# Fitting a nanobody to the strands of a DUF2007 domain

An exposed β-strand poses a mixed chemical problem. Its backbone offers hydrogen bonds only to a well-aligned partner, while its side chains may call for very different neighbors. On this target, a DUF2007 domain-containing protein from a hydrothermal vent metagenome, positively charged arginines alternated with isoleucine and tyrosine. All structures and changes in binding described here were computed, and none was measured.

Target sequence: MTKSPLFNILNSIMATRIRYIDLYSLSDDVDANIIENLLEDSDIPCLVNKFKMTSDGLDRTLPGDKDILVEEDQVEYARQVITDAIEQGLIKNGHFKA

Starting nanobody, numbered sequentially rather than by an antibody scheme: QVQLVESGGGLVQAGGTLKLSCAASGSLYNLQETAWYRQAPGKQRELVASILNDGFTTYADSVKGRFTISKDNAENTLYLRMNSLKPEDTAVYYCKADEEEGGDIWSYWGQGTQVTVSS

In silico complex, binder last:
């Protein structure tokens, strides 16, 4: 496919789709809030999912641990932010999911 | 699939007002949050405002009191009304929506609309 101005014009109207990746899981509310704030301060979009994800999708009737999700292209950056926080003793609970 | 099309950007004098629109195909309420981000040349993209499905809004400190995010579910459209514009508001503005599909959660980003504020 040749690179052309028409290709750039088409990109200007179509949405870019990025998958959220389940990065970190924990049960402690304080540590989860710290992680969310650290990611937001770094301008990393994140979601905190408190409910079970089933084969039929998110089930808001089934509480679970707090899962921290980030966009796929920001996983390594977000991993470093959380790792640094662990090393500094800012958070003490949880584990990486993948 | 979701299409997000931003419009309403342009050149405006400082102190002026603009209203950005983001028209979406698909559902804007499948996840709890839709948002506007902006990116100025040479800077990281930053959150400007977000709105939850229940109507709860969040704003960056730099825009509080001047910008208003809203959405119209009947029109599948997200808005950003920008009052008292300053040259430092100059950026490309992107709309973003999250959607659950097929057991995954997806983030959709528009292509952006340029806002330029002259002094």
């Amino acid at each position: 496919m040749t690179k052309s101005p028409l290709f750039n014009i088409l990109n200007s109207i179509m949405a870019t789709r990025i998958r959220y990746i389940d990065l970190y899981s924990l049960s402690d509310d304080v540590d989860a809030n710290i992680i969310e704030n650290l990611l937001e301060d770094s301008d990393i979009p994140c979601l905190v999912n408190k409910f079970k994800m089933t084969s039929d999708g998110l089930d808001r009737t089934l509480p679970g641990d707090k899962d921290i999700l980030v966009e796929e292209d920001q996983v390594e950056y977000a991993r470093q932010v959380i790792t640094d926080a662990i090393e500094q003793g800012l958070i003490k609970n949880g584990h990486f999911k993948a | 699939q979701v299409q997000l099309v931003e419009s309403g950007g342009g050149l405006v004098q400082a102190g002026g007002t603009l209203k950005l629109s983001c028209a979406a195909s698909g559902s804007l309420y499948n996840l709890q949050e839709t948002a506007w981000y902006r990116q100025a040349p040479g800077k990281q993209r930053e959150l400007v405002a977000s709105i939850l499905n229940d109507g709860f809004t969040t704003y960056a400190d730099s825009v509080k009191g001047r910008f208003t995010i809203s959405k119209d579910n009947a029109e599948n459209t997200l808005y950003l009304r920008m009052n008292s514009l300053k040259p430092e508001d100059t950026a490309v503005y992107y709309c973003k929506a999250d959607e659950e599909e097929g057991g995954d959660i997806w983030s959709y980003w528009g292509q952006g609309t340029q806002v330029t504020v002259s002094s």

The nanobody's CDR3 and adjoining framework ran alongside that strand, with Ile105, Ser107 and Trp109 forming backbone hydrogen bonds to target Tyr20, Ile18 and Thr16, respectively. Binder Glu101 and Asp104 made salt bridges with target Arg17 and Arg19. Each round applied substitutions to the working design, the best so far, and was judged against it.

## Round 1

Changing glutamine 32 to aspartate, tryptophan 106 to tyrosine and tyrosine 108 to glutamate was predicted to be tolerated, without a gain, so the starting design stayed. Tyr106 covered target Arg17, Ile18 and Arg19 as tryptophan had. Glu108 exchanged a hydrogen bond to Arg17 for a salt bridge but lost packing on target Ala15, possibly an even trade. Asp32 made no lasting contact.

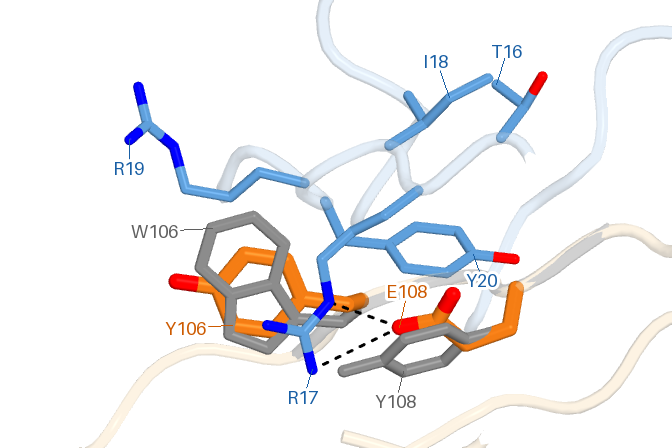
Tyr106 and Glu108 near target Arg17 and Arg19, with old side chains gray, new ones orange and target residues blue. In every panel, a dashed line is a polar contact in that particular model; some don't hold up in repeat predictions, and the text doesn't count them.

## Round 2

Glutamine 32 to tryptophan, glutamate 100 to histidine and isoleucine 105 to leucine made predicted affinity far lower. No reliable complex emerged. Gln32 and Glu100 had only grazed the target, whereas Ile105 had nestled against its Tyr20, Leu47, Met53 and Leu69. Leucine branches farther from the backbone and may have fitted this hydrophobic patch poorly.

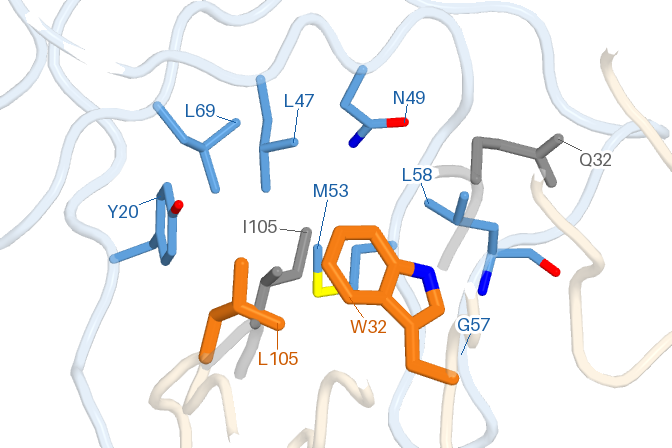
Leu105 and Trp32 with target Tyr20, Leu47, Met53 and Leu69.

## Round 3

Together, aspartate 98 to glutamate, glutamate 100 to proline and tryptophan 106 to phenylalanine were predicted to be severely damaging. The variant could not be placed with confidence. Asp98 had hydrogen-bonded to target Tyr20 and Trp106 had lain across the arginines, but both replacements were conservative. Proline, which restricts the backbone, may have distorted CDR3.

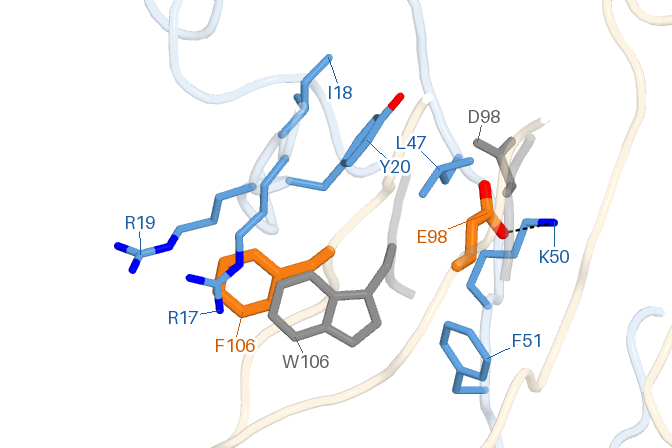
Phe106 and Glu98 with target Arg17, Arg19 and Tyr20.

## Round 4

With aspartate 98 to valine, aspartate 104 to glutamine and serine 107 to tyrosine, the modelled interface deteriorated sharply. Its geometry became uncertain. Valine could not keep the side-chain hydrogen bond to target Tyr20, nor glutamine the salt bridge to Arg19. Tyrosine also added bulk where the small Ser107 had hydrogen-bonded to target Glu71.

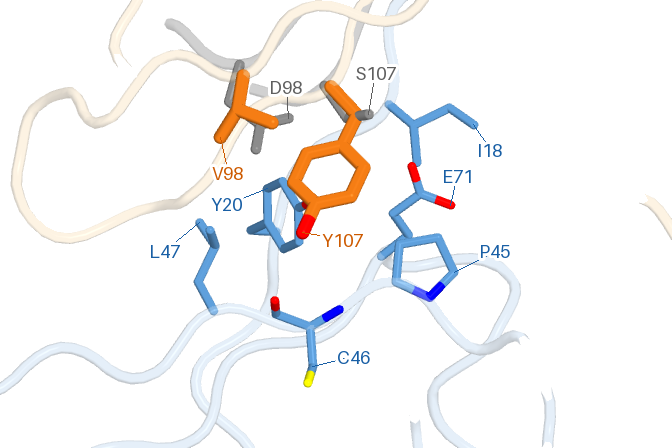
Tyr107 and Val98 with target Ile18, Tyr20 and Glu71.

## Round 5

After glutamine 32 to aspartate, asparagine 53 to serine and aspartate 98 to glutamate, the nanobody was predicted to bind more tightly. It became the working design. Glu98 kept the hydrogen bond and packing with target Tyr20, while neither Asp32 nor Ser53 made a steady contact.

The differences lay elsewhere. Binder Glu33 and Phe56 reached target Lys52 and Ser55, and the backbone of binder Leu47 bonded to target Asp43, although Ser107 stopped packing on Tyr20. This broader footprint may have helped, but no single substitution could be credited.

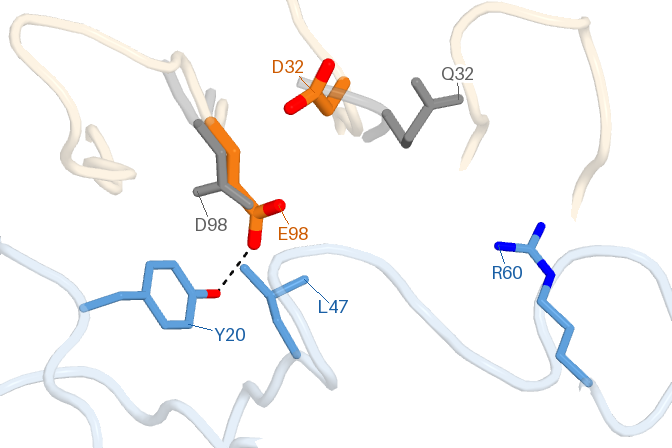
Glu98 and Asp32 with target Tyr20, Leu47 and Arg60.

## Round 6

Predicted affinity was much lower with glutamate 98 to glycine, aspartate 104 to phenylalanine and tyrosine 108 to arginine. No dependable pose remained. The substitutions removed acidic partners of target Tyr20 and Arg19 and put a positive charge where Tyr108 had rested on Arg17, plausibly turning attraction into repulsion.

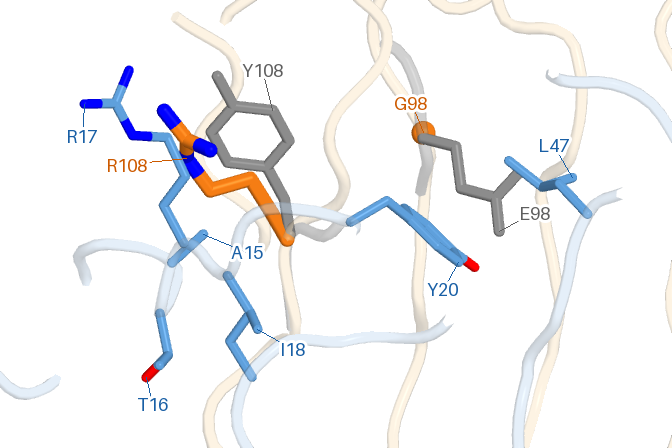
Arg108 and Gly98 with target Ala15, Arg17 and Tyr20.

## Round 7

Phenylalanine 56 to leucine, glutamate 98 to isoleucine and tryptophan 106 to phenylalanine left predicted affinity about level, and were not kept. Leu56 lost contact with target Ser55. Ile98 gave up the Tyr20 hydrogen bond and packed on target Leu47, while Phe106 held the arginines but released Ile18. That hydrogen bond thus seemed dispensable. With Glu98 and Phe106 each now accepted in another combination, Pro100 became the likeliest culprit in round 3.

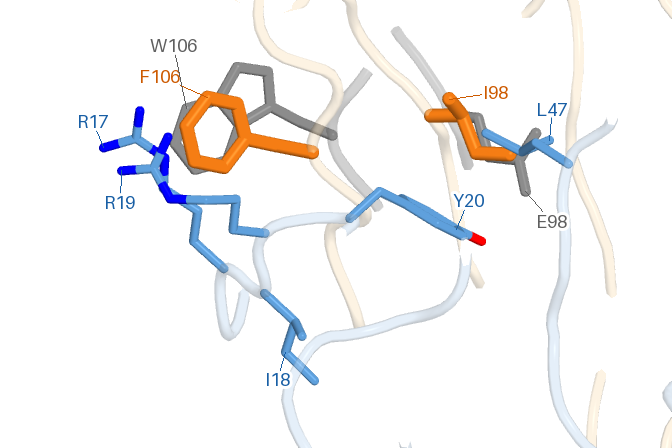
Phe106 and Ile98 with target Arg17, Arg19, Tyr20 and Leu47.

## Round 8

The combination of isoleucine 105 to glutamine, tryptophan 106 to glutamate and serine 107 to glutamate was predicted to be highly damaging. In a shifted pose, Glu106 formed salt bridges with target Arg17 and Arg19, and the backbone bonds at 105 and 107 survived. However, polar Gln105 lost the packing on target Tyr20, Leu47 and Lys50, Glu107 lost the bond to Glu71, and the contacts gained in round 5 disappeared. Charge pairing apparently could not make up for these losses.

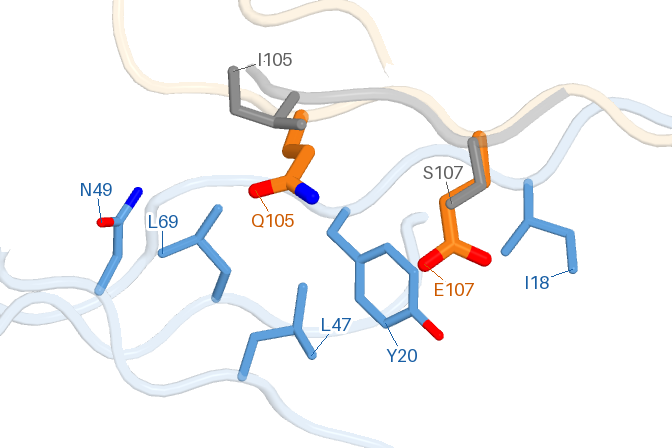
Gln105 and Glu107 with target Ile18, Tyr20 and Leu47.

## Round 9

A variant carrying glycine 103 to tyrosine, serine 107 to proline and tyrosine 108 to aspartate was predicted to bind far more weakly. It had no trustworthy placement. Proline lacks an amide hydrogen, so it probably disrupted the backbone pairing with target Ile18. The variant also replaced the flexible glycine whose backbone had bonded to target Lys50, and the ring covering Ala15 and Arg17.

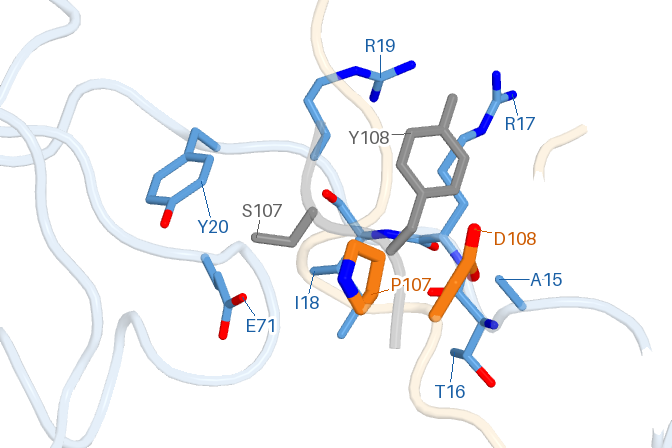
Pro107 and Asp108 with target Ala15, Arg17 and Ile18.

## Round 10

Isoleucine 105 to leucine, tryptophan 106 to methionine and serine 107 to tryptophan caused the modelled interface to deteriorate greatly. The resulting pose was too doubtful to interpret. All these residues lay in the stretch paired with target Ile18 to Tyr20, and tryptophan may have been too large for serine's place beside target Glu71.

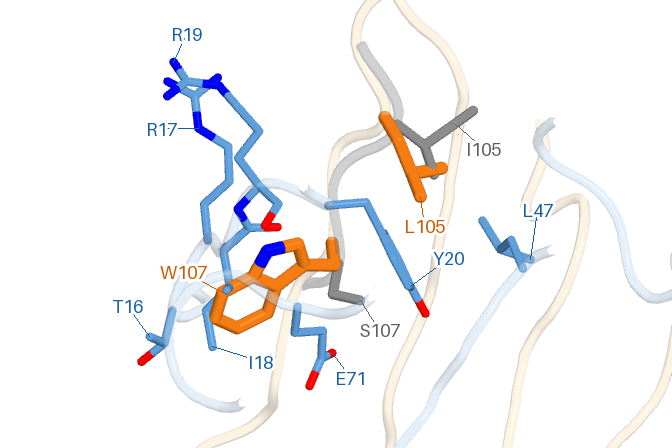
Trp107 and Leu105 with target Ile18, Tyr20, Leu47 and Glu71.

## Round 11

Phenylalanine 56 to tyrosine, tryptophan 106 to tyrosine and serine 107 to isoleucine gave a much lower predicted affinity. Again, no convincing complex formed. Tyr106 had been tolerated in round 1, and Tyr56 added only a hydroxyl near target Ser55. Suspicion therefore fell on Ile107, which was bulkier than serine and had no hydroxyl to offer target Glu71.

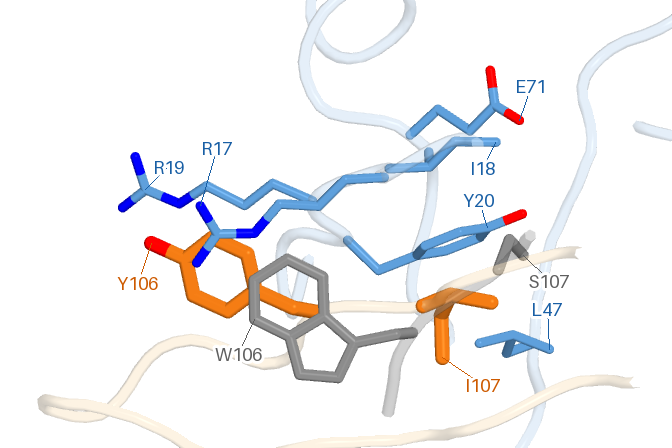
Ile107 and Tyr106 with target Arg17, Ile18, Arg19 and Glu71.

## Round 12

Aspartate 32 to glutamine, glutamate 98 to aspartate and tryptophan 106 to isoleucine were predicted to be advantageous. This became the working design, with Ser53 retained and the starting residues restored at 32 and 98. Ile106 packed on target Arg17 and Arg19 but no longer on Ile18. Its β-branched side chain favors strands and may have suited this extended segment.

The pose shifted. Gln32 hydrogen-bonded to target Asn49, and Asp98 lost steady contact. The contacts gained in round 5 gave way to new CDR2 packing, with binder Leu52 on target Phe51 and Leu58, and binder Phe56 on Arg60. The gain may have come from this rearrangement as much as from any one side chain.

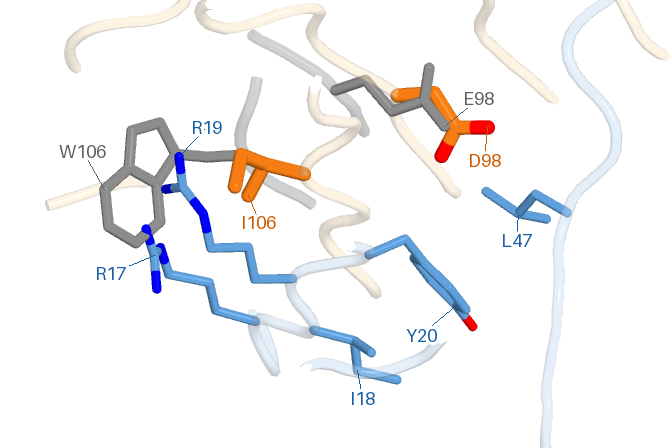
Ile106 and Asp98 with target Arg17, Arg19 and Tyr20.

## Round 13

Predicted affinity was lower after leucine 31 to threonine, glycine 103 to serine and aspartate 104 to histidine. Position 31 stayed clear of the target, and Ser103 gained a hydrogen bond to target Asp22. His104 still touched target Ile21 and bonded to the Asp22 backbone, but lost the packing and salt bridge with Arg19, which may have outweighed the new bond.

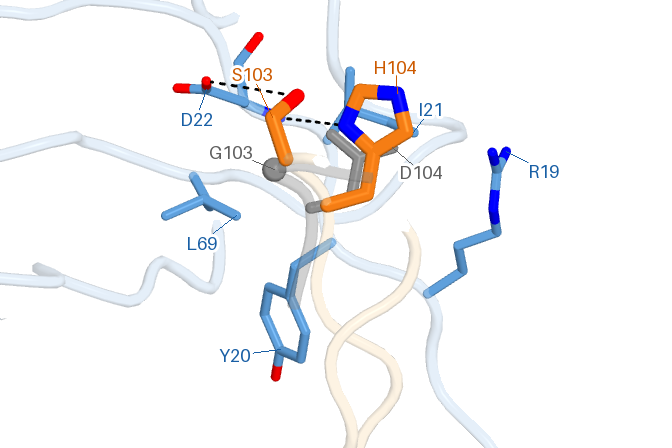
His104 and Ser103 with target Arg19, Ile21 and Asp22.

## Round 14

Changing leucine 52 to isoleucine, aspartate 54 to leucine and aspartate 104 to proline was predicted to weaken binding drastically. The nanobody found no credible pose. Asp54 and Asp104 had formed salt bridges with target Arg60 and Arg19, so both CDR2 and CDR3 lost a charged anchor. Ile52 also reshaped the side chain that had met target Phe51 and Leu58.

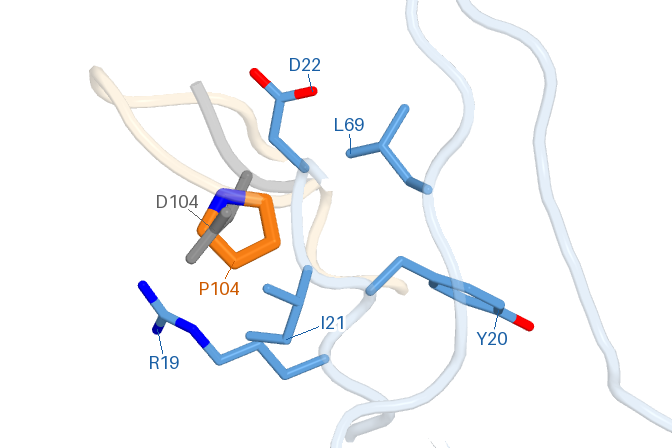
Pro104 with target Arg19, Ile21 and Asp22.

## Round 15

The modelled interface deteriorated steeply with aspartate 104 to glutamate, isoleucine 105 to phenylalanine and serine 107 to threonine. No pose was reliable enough to show why. Each substitution kept its general chemistry but added size, suggesting that fit mattered beside target Arg19, Leu47, Leu69 and Ile18.

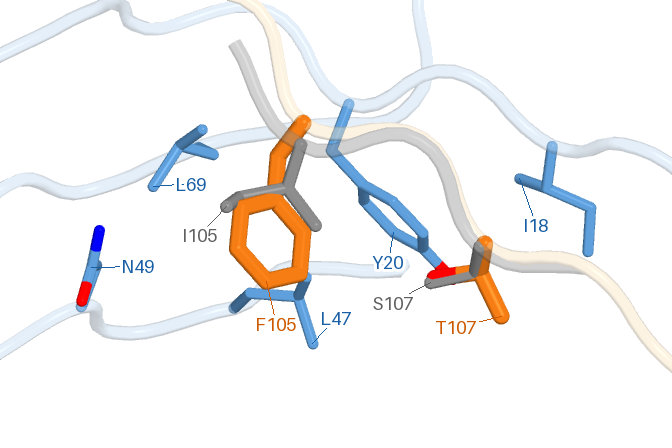
Phe105 and Thr107 with target Ile18, Tyr20, Leu47 and Leu69.

## Round 16

With serine 53 to alanine, isoleucine 105 to lysine and serine 107 to glycine, the nanobody was predicted to bind more weakly. The backbone bonds at 105 and 107 persisted, and Lys105 packed on target Tyr20, Leu47 and Leu69, though it brought a charge to that hydrophobic patch. Ala53 lost a glancing contact with target Met53 and Leu58. The pose moved, and new framework hydrogen bonds apparently did not repay the lost packing of binder Leu52 and Phe56.

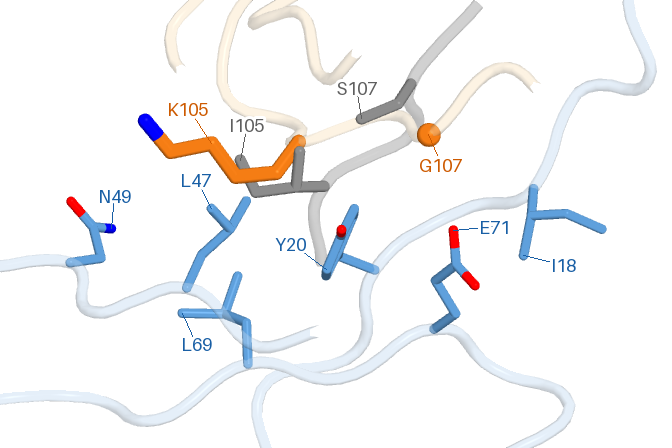
Lys105 and Gly107 with target Ile18, Tyr20, Leu47 and Leu69.

## Round 17

Phenylalanine 56 to serine, isoleucine 106 to phenylalanine and serine 107 to isoleucine lowered predicted affinity greatly. Phe106 still met the arginines, and Ile107 kept its backbone bond while adding packing on target Tyr20 and Leu47, so isoleucine could physically fit there. However, Ser56 lost target Arg60, binder Leu52 left Phe51 and Leu58, and binder Glu101 lost its salt bridge to Arg19. These losses probably dominated.

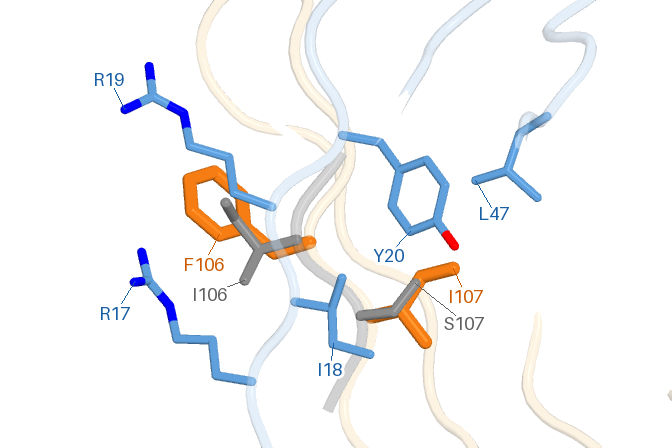
Ile107 and Phe106 with target Arg17, Arg19, Tyr20 and Leu47.

## Round 18

Asparagine 30 to tyrosine, aspartate 104 to asparagine and isoleucine 105 to phenylalanine were predicted to be very damaging. Tyr30 lost asparagine's faint contact with target Met53. Asn104 kept target Ile21 and the Asp22 backbone bond but, lacking a charge, lost Arg19. Phe105 retained its backbone bond and target Leu69 while trading Leu47 for Asn49. Losing the salt bridge and some hydrophobic packing together could explain the drop.

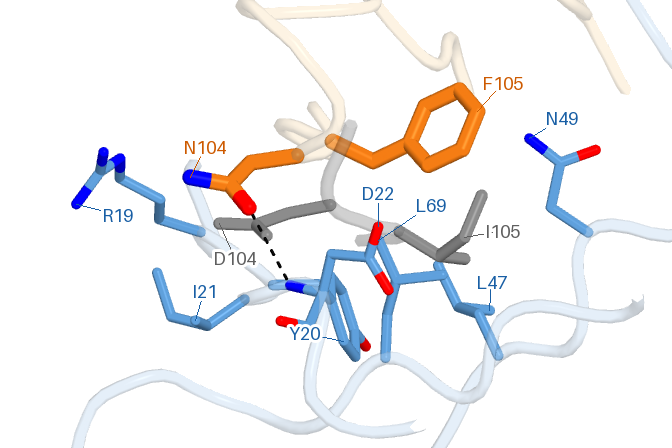
Phe105 and Asn104 with target Arg19, Leu47, Asn49 and Leu69.

## The resulting design

The best design came from round 12 and differed from the start only by asparagine 53 to serine and tryptophan 106 to isoleucine. It was predicted to bind much more tightly than the starting nanobody, although its modelled interface was only moderately certain.

Final sequence: QVQLVESGGGLVQAGGTLKLSCAASGSLYNLQETAWYRQAPGKQRELVASILSDGFTTYADSVKGRFTISKDNAENTLYLRMNSLKPEDTAVYYCKADEEEGGDIISYWGQGTQVTVSS

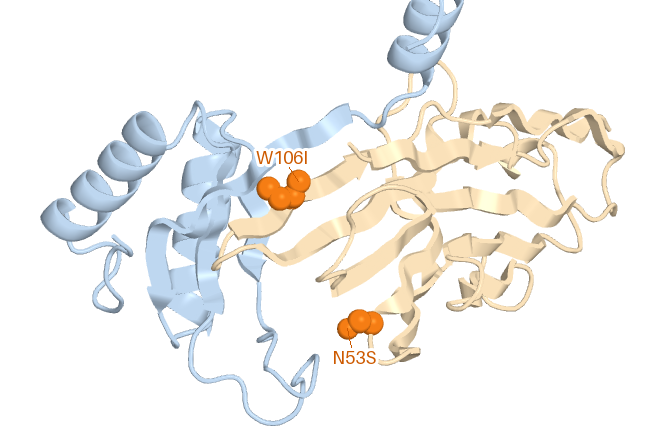
The final complex, with the target pale blue, the nanobody pale orange and the side chains that differ from the start as orange spheres.

## What this target wants from a binder

The predictions favored backbone pairing of binder positions 105, 107 and 109 with target Tyr20, Ile18 and Thr16. Along that stretch, they favored aspartate at 104 for Arg19, isoleucine at 105 for Leu47 and Leu69, and a small serine at 107. Every variant altering one of these side chains fared worse, though always alongside other substitutions. Position 106 was more accommodating, with aromatic rings or isoleucine able to lie across the arginines, while tyrosine or glutamate at 108 could meet Arg17.

The best model also drew on a second patch, with binder Leu52 against target Phe51 and Leu58, Asp54 and Phe56 against Arg60, and Gln32 bonded to Asn49. The predictions argued against proline in CDR3, removing the acid at 104, polar or reshaped side chains at 105 and bulk at 107. Extra local contacts were not favored when they came at the expense of the hydrophobic packing and salt bridges already in place.